Fitting a nanobody to an aromatic sheet with acidic edges

This site asks a binder to cover exposed aromatic rings on a set of strands while accommodating nearby glutamates and a polar loop. Burying rings is generally favorable, but burying a charge without a partner is costly. The target is a TubC N-terminal docking domain-containing protein from Bacillaceae, possibly just one domain of it. All structures and binding effects here are computed, and none is measured.

Target sequence: MICSILRQVEQYGSVLSKEGDRLKVENPGALPDLLKQQIRLHKPKLLEYFSLEEQARNSGWLVYPYGECFEKHVALYSYVFIFAEQNDTYTVWRGTWHDNSHPSKEKIIVEMVDLKTALQRAENYVKWFQK

Starting nanobody: QVQLQESGGGLVQAGGSLRLSCAASGRTLSSYTTGWFRQAPGKEREFVAAVLRYVPKTYNADSVKGRFTISRDNAKNTVSLQMNSLKPEDTAVYYCAATRSLRLTLENVEYWGQGTQVTVSS

The predicted pose of the binder on its target:
């Protein structure tokens, strides 16, 4: 739902962002009424998402478009990813690639949790891994 | 709905190369873990290779490791399989497959292509 809203806003040539405790829509006249209604309906979740996105960026995560993936390079060949799933849930996993054909190690850290939990579990894993 | 269309199959001599392509319509493949399965006559369909959703990380079946390379072109909305050092044992129908799951398995495939024949002669 969050990723879908963010994608649709960009498809209509607009930008959705957080400004303090409020959502800001650039060029709101470009958006269909149904999309505007979805933004209003999900305002608390969108604000939470933007807050968590900002926290992730400040902690060194690369954030992919529409919040679909968060990536952190944790060792020379090792990465931790947070993948958006359906229903506003996220999966955290780690992989190690010495070449592009097959990972030498991989692990699912947690599946199908909210973004706040995913970030917490991912950061705990990274802290452990880099200890 | 996503529709997947394979191309690039054919007849090739052992030791040769082929490049398979899978084009998608309807939805962007970047949000799907996408890859290839193959089925030889009289055998079960087996995993070959996949590229993960969003990120350019891949994995291959052991039988093709070092010989096959999978890649995704987000601009063309395609996934390709470069097959080198082909062996008669690689003869099969190759199917493009996509899932929203992290891993591509027979049980979690959401969309299948119709298949393309690869024949490797000795």
């Amino acid at each position: 739902m969050i990723c879908s809203i963010l994608r649709q806003v960009e498809q209509y040539g607009s930008v959705l962002s957080k400004e303090g405790d409020r959502l800001k829509v650039e060029n709101p006249g470009a958006l269909p009424d149904l999309l505007k209604q979805q933004i209003r309906l999900h305002k608390p979740k969108l604000l939470e998402y933007f807050s968590l996105e900002e926290q992730a960026r400040n902690s060194g995560w690369l954030v992919y478009p529409y919040g679909e993936c968060f990536e952190k390079h944790v060792a020379l060949y090792s990465y931790v990813f947070i993948f958006a799933e359906q229903n506003d849930t996220y999966t955290v996993w780690r992989g190690t690639w010495h070449d592009n054909s097959h990972p030498s190690k991989e692990k699912i850290i947690v599946e199908m949790v909210d973004l706040k939990t995913a970030l917490q579990r991912a950061e705990n894993y990274v802290k452990w891994f880099q200890k | 709905q996503v529709q997947l269309q394979e191309s690039g199959g054919g007849l090739v001599q052992a030791g040769g190369s082929l490049r398979l392509s899978c084009a998608a319509s309807g939805r962007t493949l970047s949000s799907y873990t996408t890859g290839w399965f193959r089925q030889a006559p009289g055998k079960e369909r087996e995993f070959v290779a996949a590229v993960l959703r969003y990120v350019p990380k891949t994995y291959n079946a052991d039988s093709v490791k070092g010989r096959f390379t999978i890649s995704r072109d987000n601009a063309k909305n395609t996934v390709s399989l470069q097959m080198n050092s082909l062996k008669p044992e690689d003869t099969a129908v190759y199917y493009c497959a996509a899932t929203r799951s992290l891993r591509l398995t027979l049980e979690n495939v959401e969309y299948w292509g119709q298949g393309t024949q690869v024949t490797v002669s000795s």

Numbering is sequential along each chain, with no antibody scheme applied. Initially, the binder's CDR2 lies across target Tyr64, Tyr79, Phe81, Phe83, Trp93 and Trp97, while CDR3 reaches target Phe83, Trp93 and Glu106. Each round makes substitutions in the incumbent, the best binder so far, and is compared with it.

1. Arg53Val + Val55Trp sharply decreases predicted affinity. In CDR2, Arg53 packs against target Phe83, hydrogen-bonds to the Ala84 backbone and forms a salt bridge with Glu85, while Val55 sits among target Tyr64, Phe81 and Phe83. The variant has no reliable pose. Lost polar bonds or crowding by tryptophan could each be responsible.

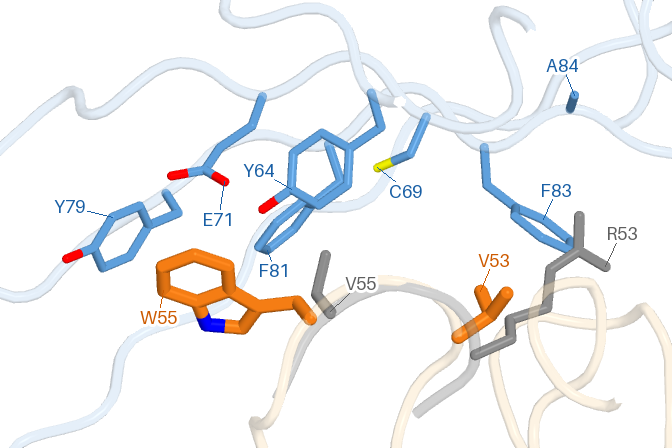
Arg53Val + Val55Trp near target Tyr64, Phe81, Phe83 and Ala84, with old side chains gray, new ones orange and target residues blue. Only one of the repeated predictions is pictured each time, with dashes for its possible hydrogen bonds; the discussion ignores those that don't recur across predictions.

2. Tyr59Glu is computed to be strongly unfavorable. The CDR2 tyrosine rests on target Pro103, and with glutamate the complex cannot be modelled confidently. A carboxylate is probably a poor substitute for a ring against proline's nonpolar face.

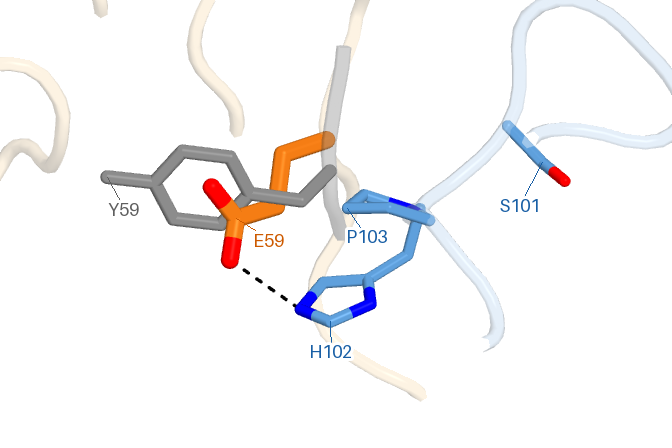
Tyr59Glu beside target Ser101, His102 and Pro103.

3. Arg53Leu increases predicted affinity and becomes the incumbent. Leucine keeps the packing on target Phe83 but gives up the bonds to Ala84 and Glu85. The pose shifts: binder Phe47 meets target His102, Leu52 trades target Trp93 for Phe81, and Tyr59 reaches target Asn100, while binder Thr58 loses its hydrogen bonds. The benefit may come from this reseating more than from leucine's own contact.

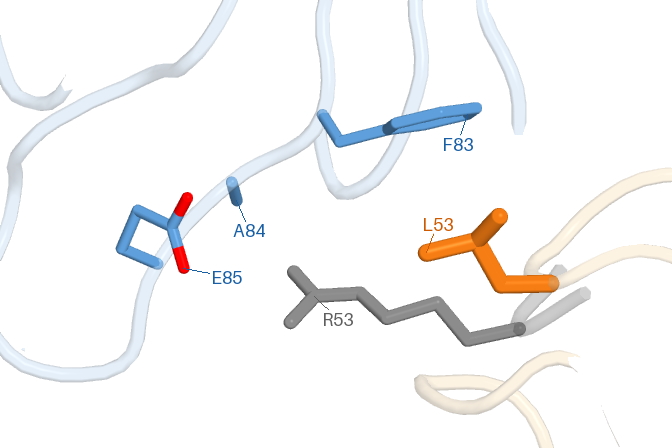
Arg53Leu with target Phe83, Ala84 and Glu85.

4. Leu53Gln + Tyr59Met is far inferior by the score. The incumbent's Leu53 covers target Phe83, and its Tyr59 lies along the target loop from Asn100 to Pro103. No dependable pose emerges. Glutamine is more polar than leucine and methionine lacks a flat ring, so either might weaken the packing.

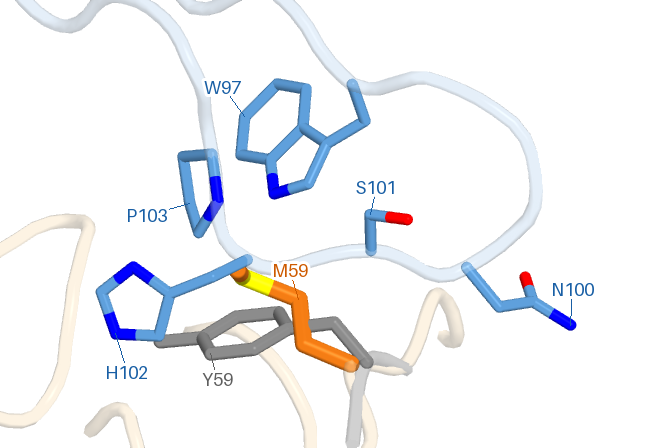
Tyr59Met, overlaid on the earlier pose, near target Trp97 and Asn100 through Pro103.

5. With Arg100Ser, predicted affinity decreases steeply. This CDR3 arginine forms a salt bridge with target Glu85, which short, neutral serine cannot replace, and the binder's placement becomes uncertain. With leucine at 53, Arg100 may be the glutamate's only positive partner.

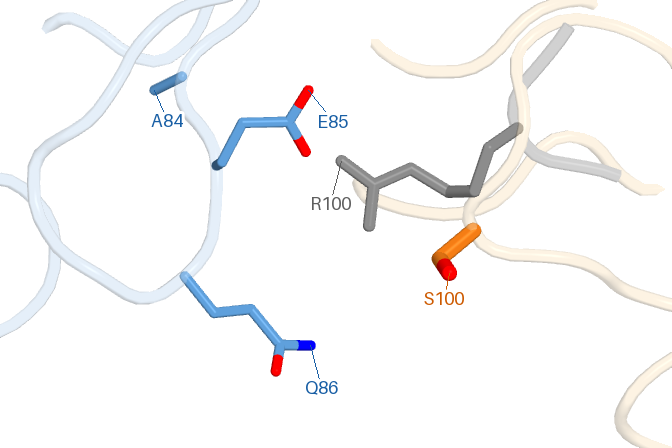
Arg100Ser near target Ala84, Glu85 and Gln86.

6. Val55Tyr + Arg103Ser is computed to be highly unfavorable. Val55 fits against target Tyr64 and Phe81. Arg103, in CDR3, lies along target His102, Pro103 and Glu106, with backbone-mediated hydrogen bonds to the last two. One substitution adds bulk and the other removes it, and without a trustworthy pose this round cannot separate their effects.

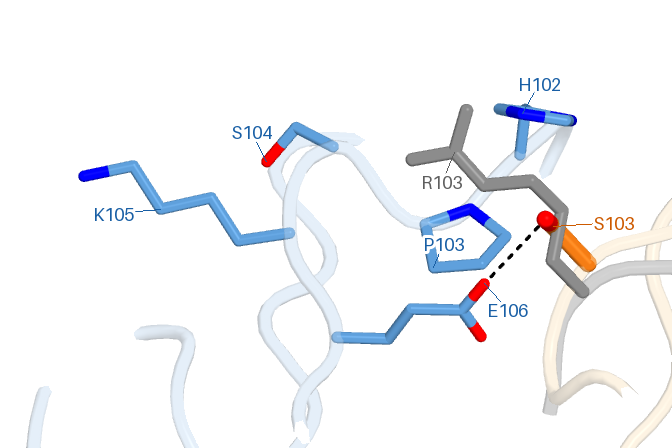
Arg103Ser beside target His102, Pro103 and Glu106.

7. Tyr59Phe + Arg100Leu brings a large decrease in predicted affinity. Phenylalanine keeps the ring that lies on the target's Asn100 to Pro103 loop but drops the hydroxyl, and leucine cannot pair with target Glu85. The pose is unresolved. Since losing Arg100 alone is costly in round 5, this says little about the hydroxyl.

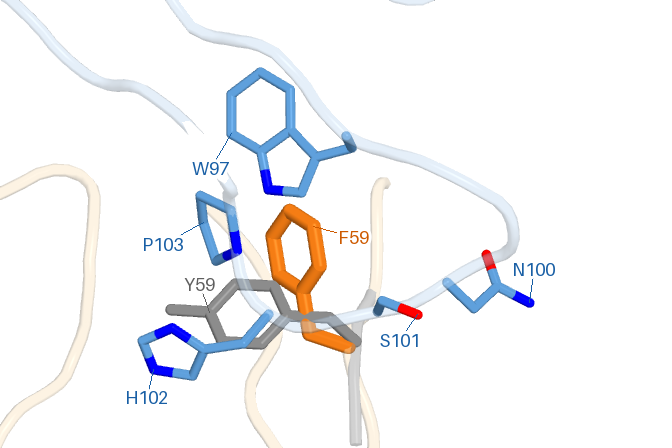
Tyr59Phe, superimposed on the earlier pose, with target Trp97 and Asn100 through Pro103.

8. By the score, Leu104Asp is greatly inferior. This CDR3 leucine hydrogen-bonds to target His102 through its backbone, which aspartate could also do, so the contacts do not explain why no convincing pose forms. Repulsion from target Glu106 or a disturbed CDR3 shape is possible.

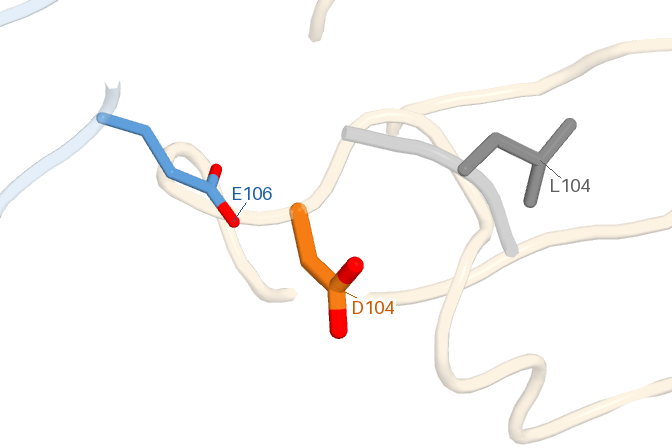
Leu104Asp, placed on the earlier pose, near target Glu106.

9. Predicted affinity decreases with Ser30Asn + Leu53Arg. In CDR1, Ser30 only grazes target Glu68, and asparagine makes no lasting contact. Arg53 recovers its bonds to target Ala84 and Glu85, and binder Lys57 and Arg103 gain packing on target Phe81 and a salt bridge with Glu106, respectively. However, the pose shifts and loses the contacts that Phe47, Leu52 and Tyr59 gained in round 3, which may outweigh these additions.

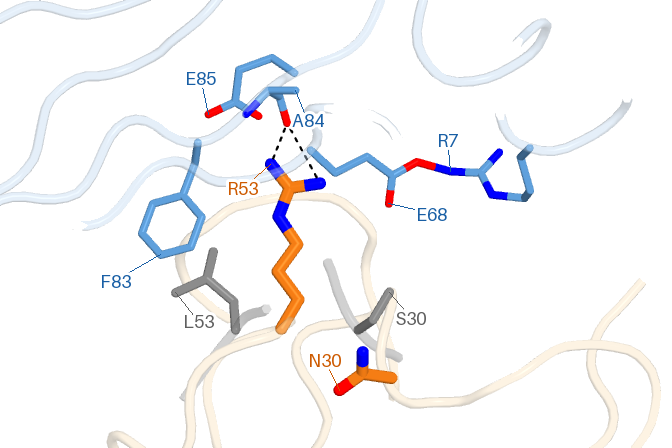
Ser30Asn + Leu53Arg with target Glu68, Phe83, Ala84 and Glu85.

10. Arg103Ser alone greatly increases predicted affinity and is carried forward. Serine gives up arginine's packing on target His102 and Glu106 and its bond to the Pro103 backbone. It still touches Pro103, keeps its backbone hydrogen bond to Glu106 and adds another bond to that glutamate. Framework Lys65 also gains a bond to the target Asp99 backbone. A compact hydroxyl seems to fit here better than a long, flexible cation. The result points to Val55Tyr as the liability in round 6.

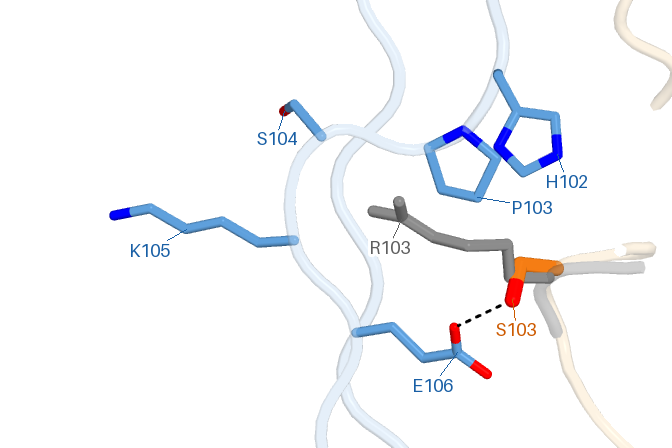
Arg103Ser with target Pro103, Lys105 and Glu106.

11. Leu53Arg + Lys57Arg is superior by the score, and the pair enters the incumbent. Arg53 again bonds to target Ala84 and Glu85 while covering Phe83. In CDR2, Arg57 retains lysine's packing on target Tyr79 and Trp97 and adds a hydrogen bond to Tyr79, as suits a flat group rich in donors. Binder Arg100 releases Glu85, Tyr59 leaves target Trp97, and Lys65 loses target Asp99. Neither substitution can be credited alone, but comparison with rounds 3 and 9 suggests that arginine's value at 53 depends on the rest of the binder.

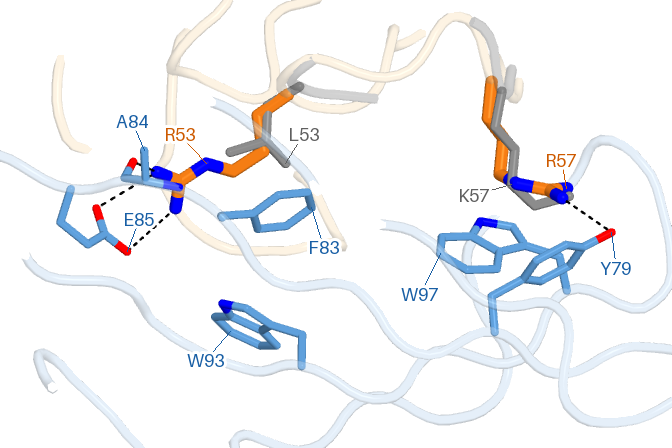
Leu53Arg + Lys57Arg among target Tyr79, Phe83, Ala84, Glu85 and Trp97.

12. Arg57Asp + Tyr59Asn is computed to be unfavorable. Aspartate holds neither target Tyr79 nor Trp97, and asparagine touches only Ser101 of the loop that tyrosine covers. Binder Leu52 leaves target Trp97, and framework Asn60 and Lys65 lose hydrogen bonds to the loop. Both replacements are probably too short and polar to cover these surfaces.

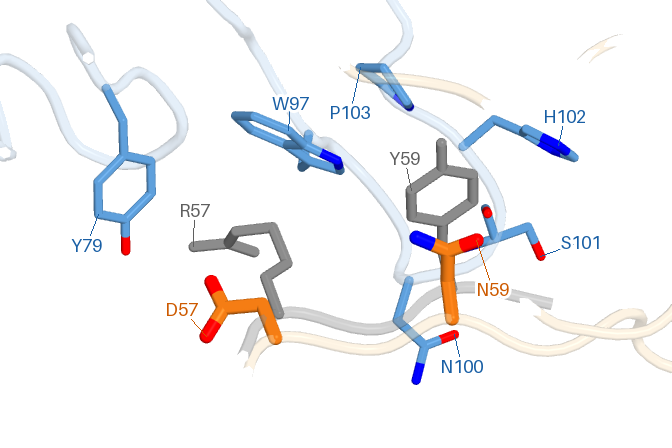
Arg57Asp + Tyr59Asn near target Tyr79, Trp97 and Asn100 through Pro103.

13. Ser30Trp + Leu102Val decreases predicted affinity by a wide margin. Tryptophan reaches target Glu68, where serine has no stable contact. In CDR3, valine keeps leucine's packing on target Phe83, Trp93 and Trp97 but loses both packing and a backbone hydrogen bond with Glu106. Binder Asn60 gains a backbone bond to target Ser101, yet Arg53, Pro56 and Arg57 lose their links to target Ala84 and Tyr64 and the Tyr79 hydrogen bond, respectively. Either substitution could be unsettling CDR2.

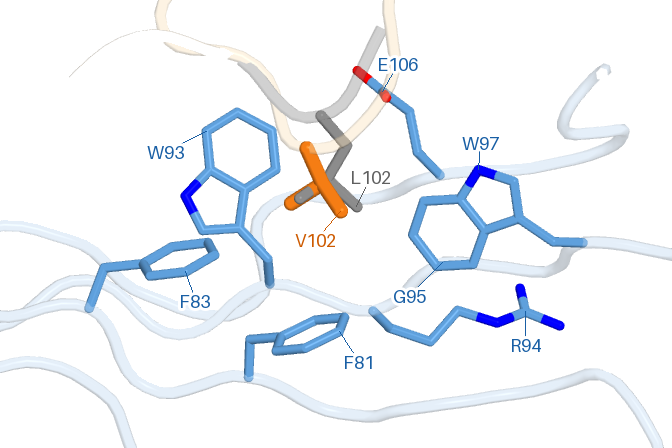
Leu102Val among target Phe83, Trp93, Trp97 and Glu106.

14. Arg53Ile + Pro56Phe proves much inferior by the score. Isoleucine still covers target Phe83 but cannot bond to Ala84 or Glu85. Phenylalanine loses the CDR2 proline's contact with target Tyr64, and binder Ser101 leaves target Trp93. Since leucine serves at 53 earlier, a nonpolar residue there may not be the whole cause, and removing proline could also loosen the loop.

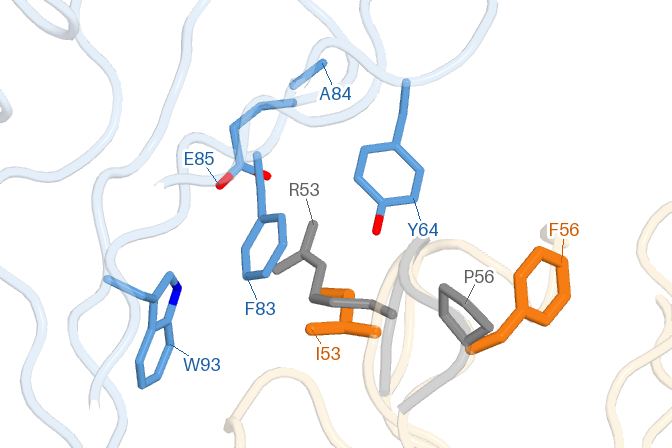
Arg53Ile + Pro56Phe with target Tyr64, Phe83, Ala84, Glu85 and Trp93.

15. For Tyr54Met, predicted affinity decreases. Methionine preserves this CDR2 position's packing on target Glu68, Cys69 and Phe83 but lacks tyrosine's hydrogen bond to the Ala84 backbone. Neighboring Arg53 loses its bond to Ala84 as well, suggesting that tyrosine helps anchor both residues.

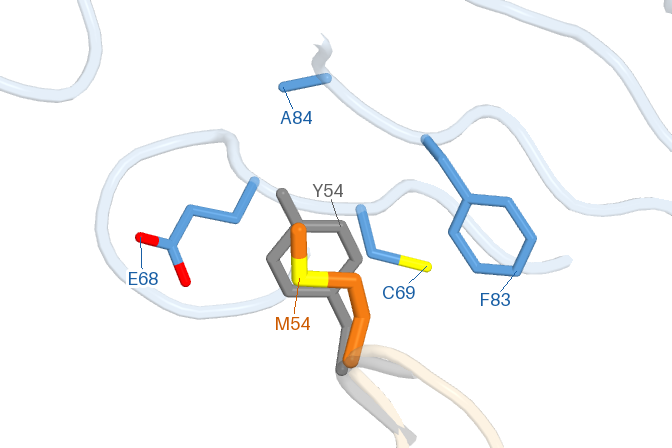
Tyr54Met beside target Glu68, Cys69, Phe83 and Ala84.

The best design is the incumbent from round 11. It differs from the start by Lys57Arg + Arg103Ser, with position 53 back at arginine. Its predicted affinity is far higher, and its interface is modelled with confidence.

Final nanobody: QVQLQESGGGLVQAGGSLRLSCAASGRTLSSYTTGWFRQAPGKEREFVAAVLRYVPRTYNADSVKGRFTISRDNAKNTVSLQMNSLKPEDTAVYYCAATRSLSLTLENVEYWGQGTQVTVSS

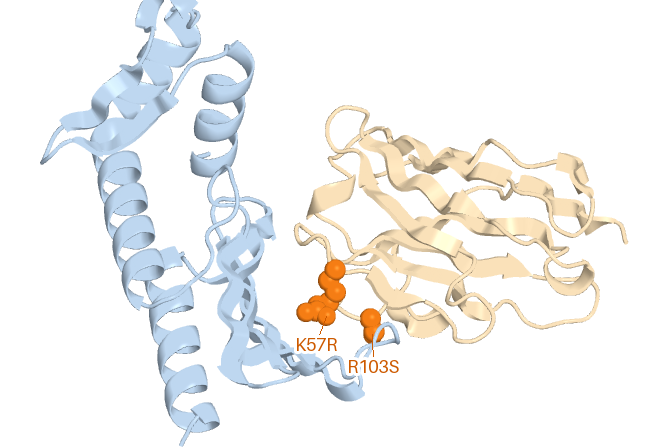
The final complex, with the target pale blue, the binder pale orange and the side chains that differ from the start as orange spheres.

Against this target, the predictions favor an interface carried by CDR2 and the CDR3 stretch from 101 to 104. Binder Leu52, Val55, Pro56 and Leu102 cover the target's rings with modest nonpolar side chains. Tyr54 combines packing with a bond to target Ala84, and Tyr59 lies along the target's Asn100 to Pro103 loop. Arg57 suits target Tyr79 and Trp97, while a small hydroxyl at binder 103 suits target Glu106. Position 53 covers target Phe83 with leucine or arginine, depending on context, and every improved design gives target Glu85 an arginine partner, from either 53 or 100.

The predictions disfavor acidic residues at binder 59 and 104, methionine at 54, and leaving target Glu85 unpaired. On weaker evidence from paired substitutions, they also advise against large aromatics at 55 or 56, aspartate at 57 and shortening Leu102.